Student: The target is the DUF4761 domain-containing protein from Enterobacterales.

Target sequence: MQQVNYQLIRYKSHCSIYRGFSVHKLPRNATRKITQYRVTLGDDSFGKFDALAQATGFIDRLFEGRK

Starting nanobody: QVQLVESGGGLVQAGGSLRLSCAASGFTSSIIIVRWYRQAPGKEREWVAAILTRLGLAYYADSVKGRFTISRDNAKNTVYLQMNSLKPEDTAVYYCNVDSATGGGGLEEYWGQGTQVTVSA

Every structure, and every verdict on whether a mutation strengthens, weakens or maintains binding, is computed rather than measured.

The first design is A101→H, in the binder's CDR3, where alanine rests against the target's D44. What happens?

Tutor: It is predicted to bind far more weakly than the starting design, which remains the incumbent. No reliable bound arrangement emerges, so the new contacts are unknown. A histidine ring may be too bulky for a spot that suits a methyl group.

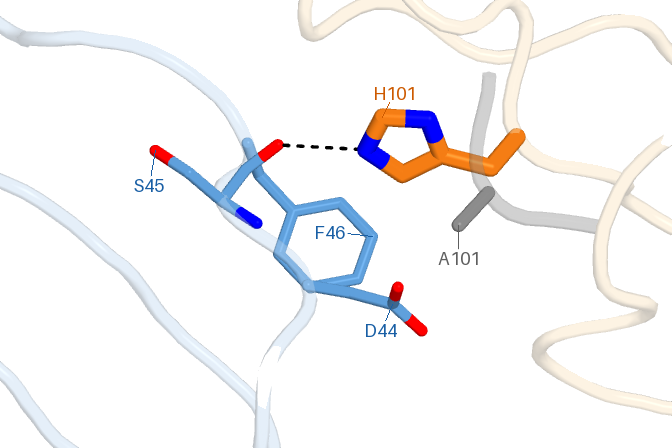
A101→H is shown with target residues D44, S45 and F46, with the old side chain in gray, the new one in orange and the target's residues in blue. Each close-up shows one of several predicted models, with close polar atoms joined by dashes; the description keeps to bonds found in a majority of the models.

Student: What about G106→K? This CDR3 glycine only grazes the target's S45 and F46.

Tutor: That is a poorer predicted binder, so glycine stays. The lysine finds no lasting partner, and the binder's I32 loses contact with the target's L41. Replacing a flexible glycine may reshape the loop and disturb the fit elsewhere.

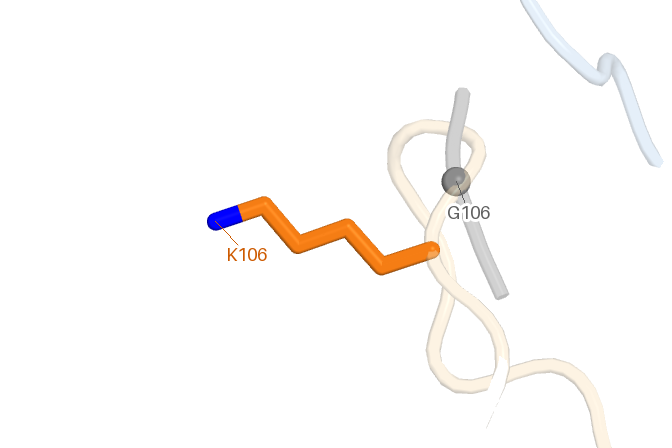
G106→K is shown with no target residue near enough to be drawn.

Student: D99, also in CDR3, lightly brushes the target's L62. How does D99→P fare?

Tutor: It is computed to be highly unfavorable, and the binder cannot be placed with confidence. Since the original contact is so slight, the cost may come from proline constraining the backbone at the base of the loop.

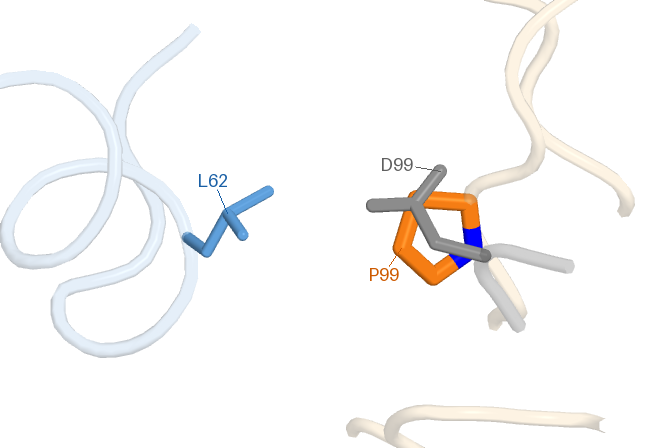
D99→P is overlaid on the incumbent's pose beside the target's L62.

Student: In CDR1, I32 lies against the target's F21, L41 and F46. What does I32→G do?

Tutor: The design is far inferior by the score, with no dependable model of the complex. Those target residues form a hydrophobic patch, and glycine probably leaves it uncovered because it has no side chain to offer.

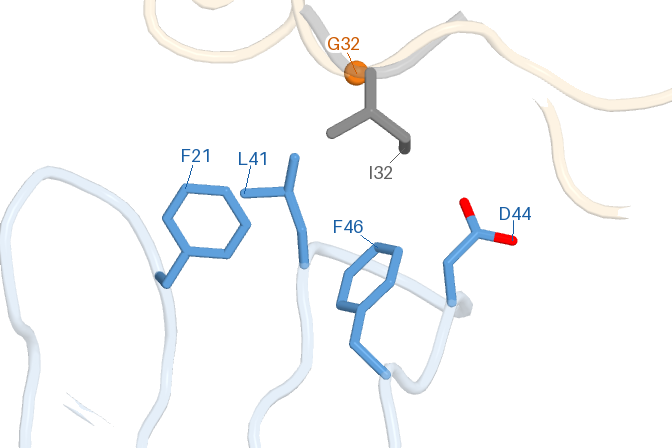
I32→G is overlaid on the incumbent's pose with the target's F21, L41, D44 and F46.

Student: And I32→R, which replaces the isoleucine on that same patch with a long, charged side chain?

Tutor: It too is predicted to bind much more weakly, and its placement is uncertain. The target's acidic D43 and D44 are nearby, but any attraction to them probably cannot repay the cost of burying a charge among nonpolar groups.

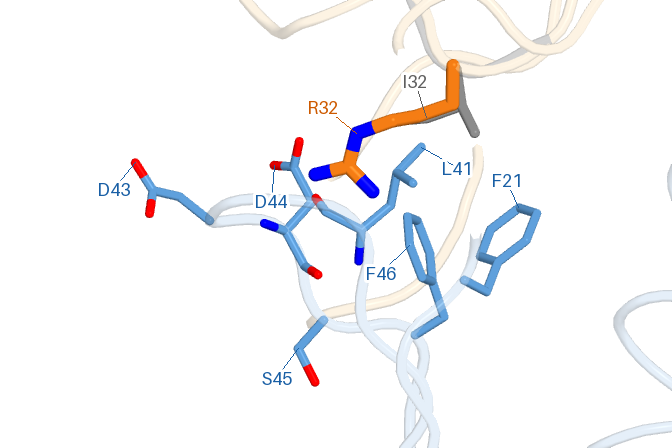
I32→R is overlaid on the incumbent's pose with the target's F21, L41, D43, D44, S45 and F46.

Student: L107 in CDR3 nestles against the target's F46, F58 and L62. What comes of L107→M?

Tutor: It is predicted to be very harmful, and no convincing complex results. Methionine is also hydrophobic, but it is unbranched and more flexible, which suggests that this surface favors leucine's particular shape.

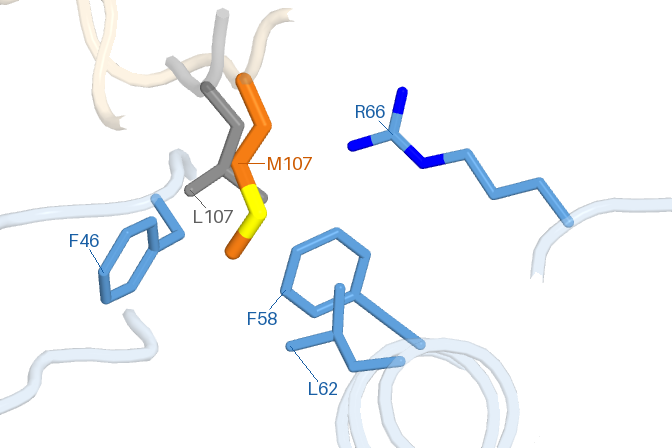
L107→M is shown with the target's F46, F58, L62 and R66.

Student: Back in CDR1, I33 touches the target's L62 and F63. How about I33→P?

Tutor: That gives a much poorer predicted binder, without a trustworthy docking position. Proline has less nonpolar reach and lacks a backbone NH, so it may both loosen contact with the target's helix and distort the end of CDR1.

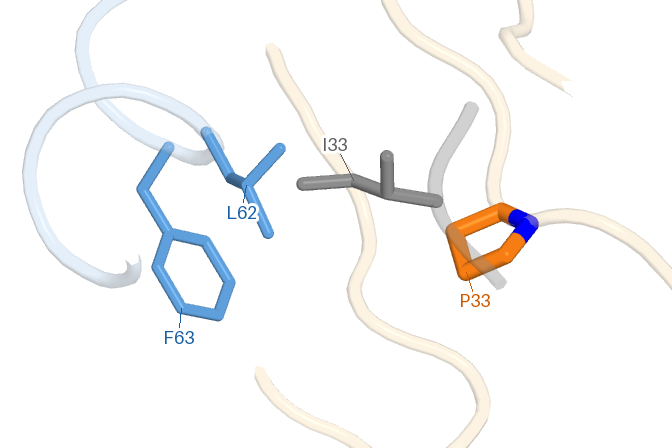
I33→P is overlaid on the incumbent's pose with the target's L62 and F63.

Student: What about I32→P, next door, where isoleucine covers the target's F21, L41 and F46?

Tutor: The mutation is computed to be strongly unfavorable, and the binding mode is unresolved. Glycine, arginine and proline differ greatly, so their shared problem is probably the loss of isoleucine's hydrophobic fit.

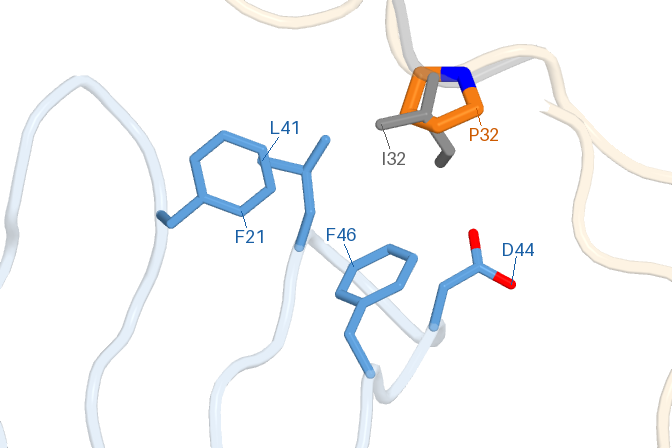
I32→P is overlaid on the incumbent's pose with the target's F21, L41, D44 and F46.

Student: S30 in CDR1 hydrogen-bonds to the target's D44. What is the verdict on S30→M?

Tutor: Predicted binding is far weaker, and the nanobody has no well-defined position. Methionine's side chain cannot donate that hydrogen bond, and a larger nonpolar group is likely a poor neighbor for a carboxylate.

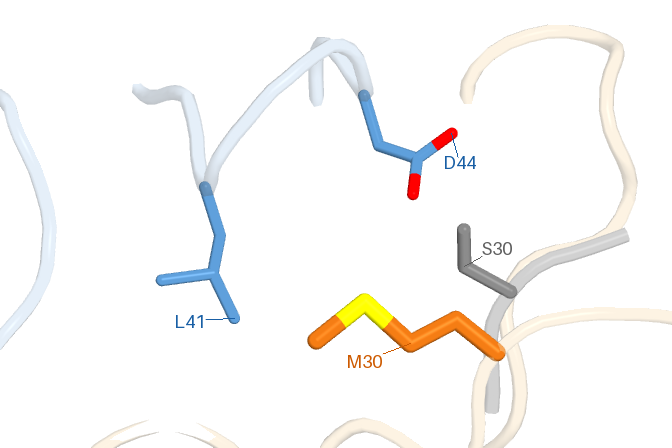
S30→M is shown with the target's L41 and D44.

Student: D99→L returns to the aspartate that just reaches the target's L62. What follows?

Tutor: It is predicted to be harmless, about level with the incumbent, and is not carried forward. The leucine sits against the target's L62, and the binder's I33 gains contact with the target's F21. The added packing may merely offset something aspartate contributes.

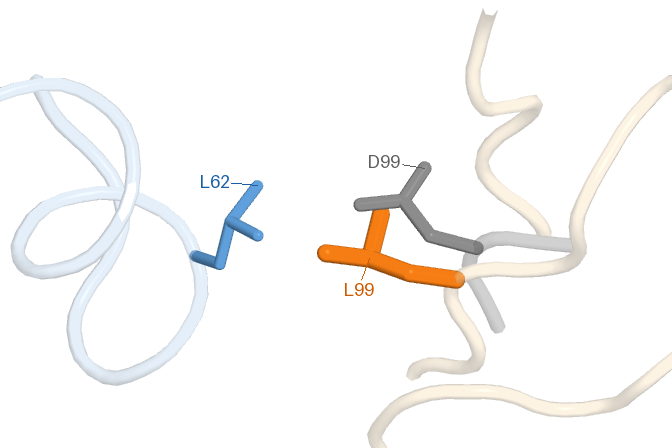
D99→L is shown with the target's L62.

Student: In CDR2, R54 leans on the target's L41. How does R54→T compare?

Tutor: It is inferior by the score, so arginine stays. Threonine still touches the target's L41, and the contacts do not explain the decline.

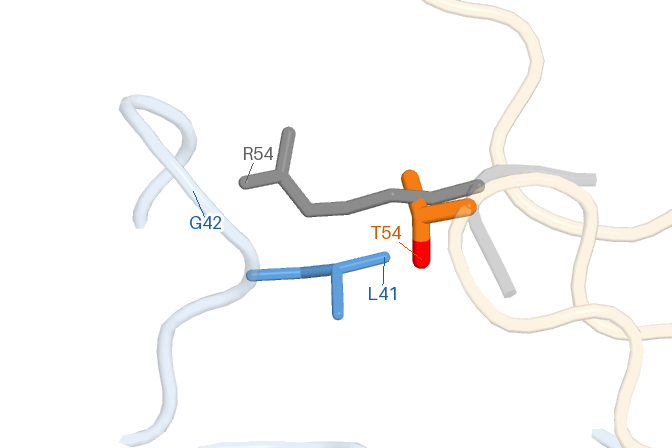
R54→T is shown with the target's L41 and G42.

Student: Y59, also in CDR2, meets the target's Y6, R19 and F63. What happens with Y59→F?

Tutor: The design is a far poorer predicted binder, and its complex is too uncertain to interpret. Only a hydroxyl is removed, and that group has no modelled hydrogen bond to the target, so the size of the effect is unexplained.

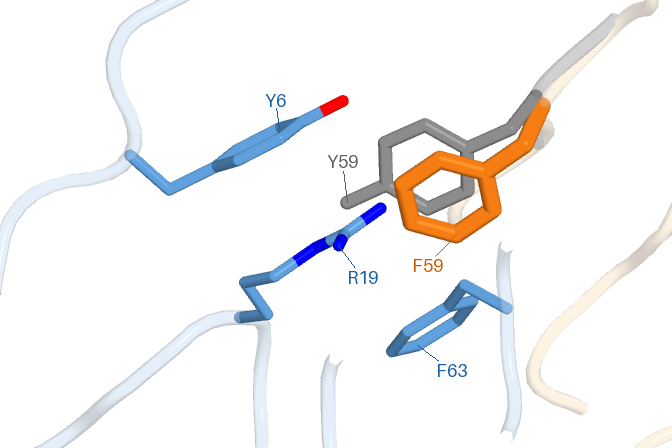
Y59→F is overlaid on the incumbent's pose with the target's Y6, R19 and F63.

Student: How about L52→N? This CDR2 leucine contacts the target's G20, F21, L41 and F63.

Tutor: It is predicted to be severely harmful, leaving no credible bound structure. Asparagine is similar in size but polar, and its amide would probably give up water without finding good hydrogen-bond partners on this greasy surface.

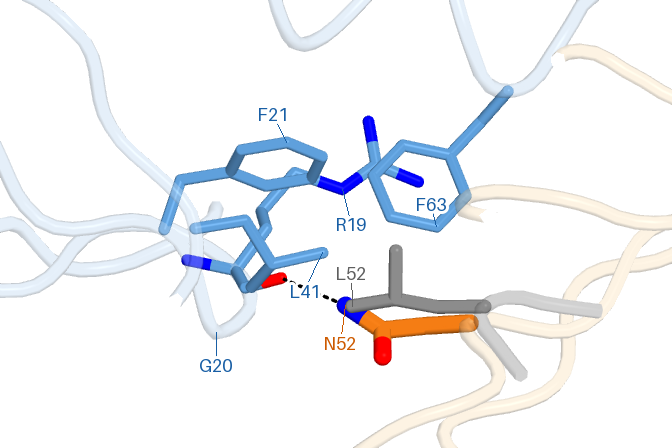
L52→N is shown with the target's R19, G20, F21, L41 and F63.

Student: And D99→S, at the aspartate that skims the target's L62?

Tutor: It is predicted to bind much more weakly, with no clear docking arrangement. Leucine is tolerated here while serine and proline are not, so the charge seems dispensable. A side chain with roughly aspartate's size and branching may support the loop, though the contacts cannot establish that.

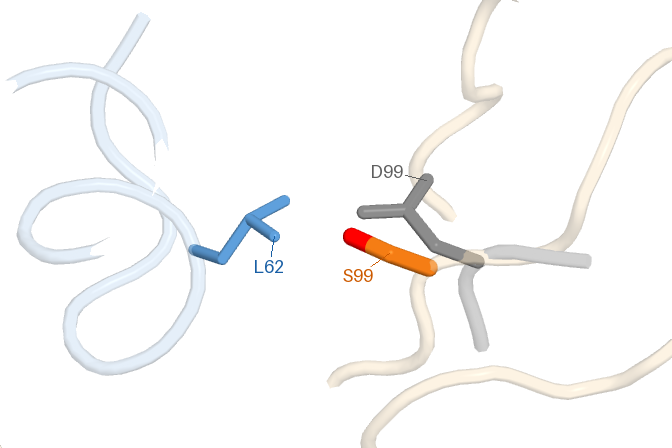
D99→S is shown with the target's L62.

Student: Y59→V revisits the tyrosine that lies against the target's Y6, R19 and F63. How does it do?

Tutor: This design is predicted to bind more tightly and becomes the incumbent. Valine keeps only the contact with the target's F63, and the binder's L52 no longer touches the target's G20. A compact side chain may let the binder settle better than an aromatic ring does, but that does not explain why phenylalanine fares so much worse than tyrosine.

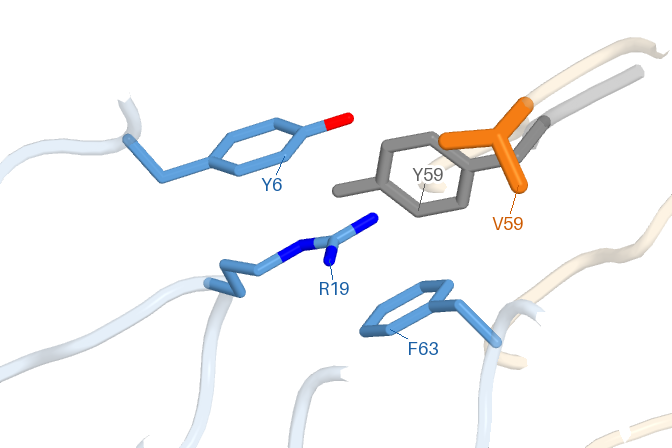
Y59→V is shown with the target's Y6, R19 and F63.

Student: With V59 in the binder, what does G105→D do? This CDR3 glycine has only faint contact with the target's S45, F46 and G47.

Tutor: It is computed to be favorable, so the new incumbent carries both mutations. The aspartate forms a salt bridge with the target's R38, hydrogen-bonds to its S45 and rests against its G47. The binder's G106 also gains a backbone-to-backbone hydrogen bond with the target's S45. The carboxylate probably anchors a loosely held loop against the target's strands.

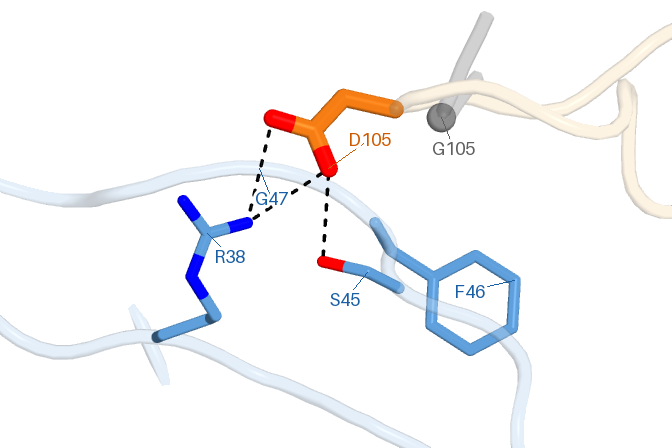
G105→D is shown with the target's R38, S45, F46 and G47.

Student: On that background, what about I33→E, where the CDR1 isoleucine meets the target's L62 and F63?

Tutor: By the score it is far inferior to the incumbent, which stays. The complex cannot be modelled reliably, but glutamate would likely press a charge against nonpolar side chains. Like proline, it gives up isoleucine's fit to the helix.

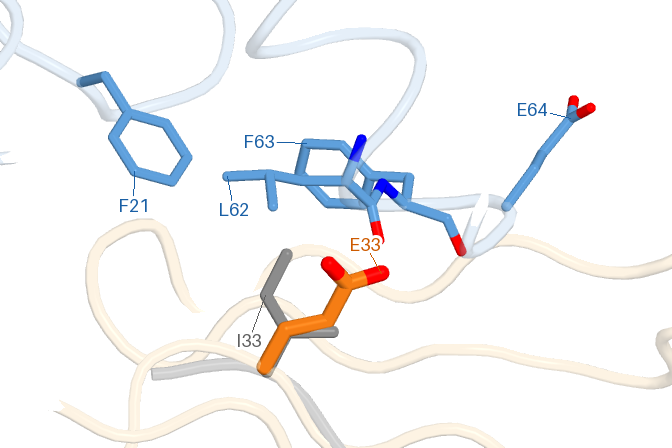
I33→E is overlaid on the incumbent's pose with the target's F21, L62, F63 and E64.

Student: Which design is best overall?

Tutor: Y59→V/G105→D, which is predicted to bind far more tightly than the starting nanobody, although its interface is modelled with only moderate confidence.

Final sequence: QVQLVESGGGLVQAGGSLRLSCAASGFTSSIIIVRWYRQAPGKEREWVAAILTRLGLAVYADSVKGRFTISRDNAKNTVYLQMNSLKPEDTAVYYCNVDSATGGDGLEEYWGQGTQVTVSA

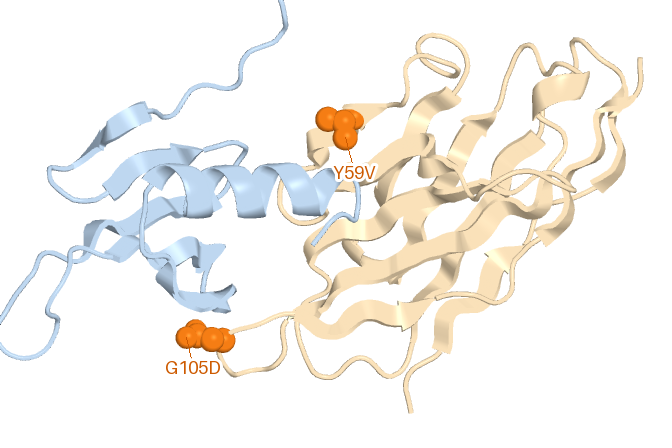
The whole final complex is shown with the target in pale blue, the binder in pale orange and the side chains of Y59→V/G105→D as orange spheres.

Student: What does this target want from a binder?

Tutor: The predictions favor branched hydrophobic side chains at the center of the interface. The binder's I32 covers the target's F21, L41 and F46, while I33 meets the target's L62 and F63. Likewise, the binder's L52 lies on the target's F21 and F63, and L107 on the target's F46, F58 and L62.

Around that center, they favor matched polar groups: the binder's S30 for the target's D44, and the binder's D105 for the target's R38 and S45. Elsewhere on the binder, they prefer valine at 59, arginine at 54, small residues at 101 and 106, and aspartate or leucine at 99. The binder's R35 and W47 also hydrogen-bond to the target's backbone, and its E109 pairs with the target's K67, but their importance is untested.

The predictions argue against putting charged or polar groups, glycine or proline into the hydrophobic center, and against bulk at binder positions 30, 101 and 106. They also caution against assuming that a conservative swap is safe, since L107→M and Y59→F are both computed to be highly unfavorable.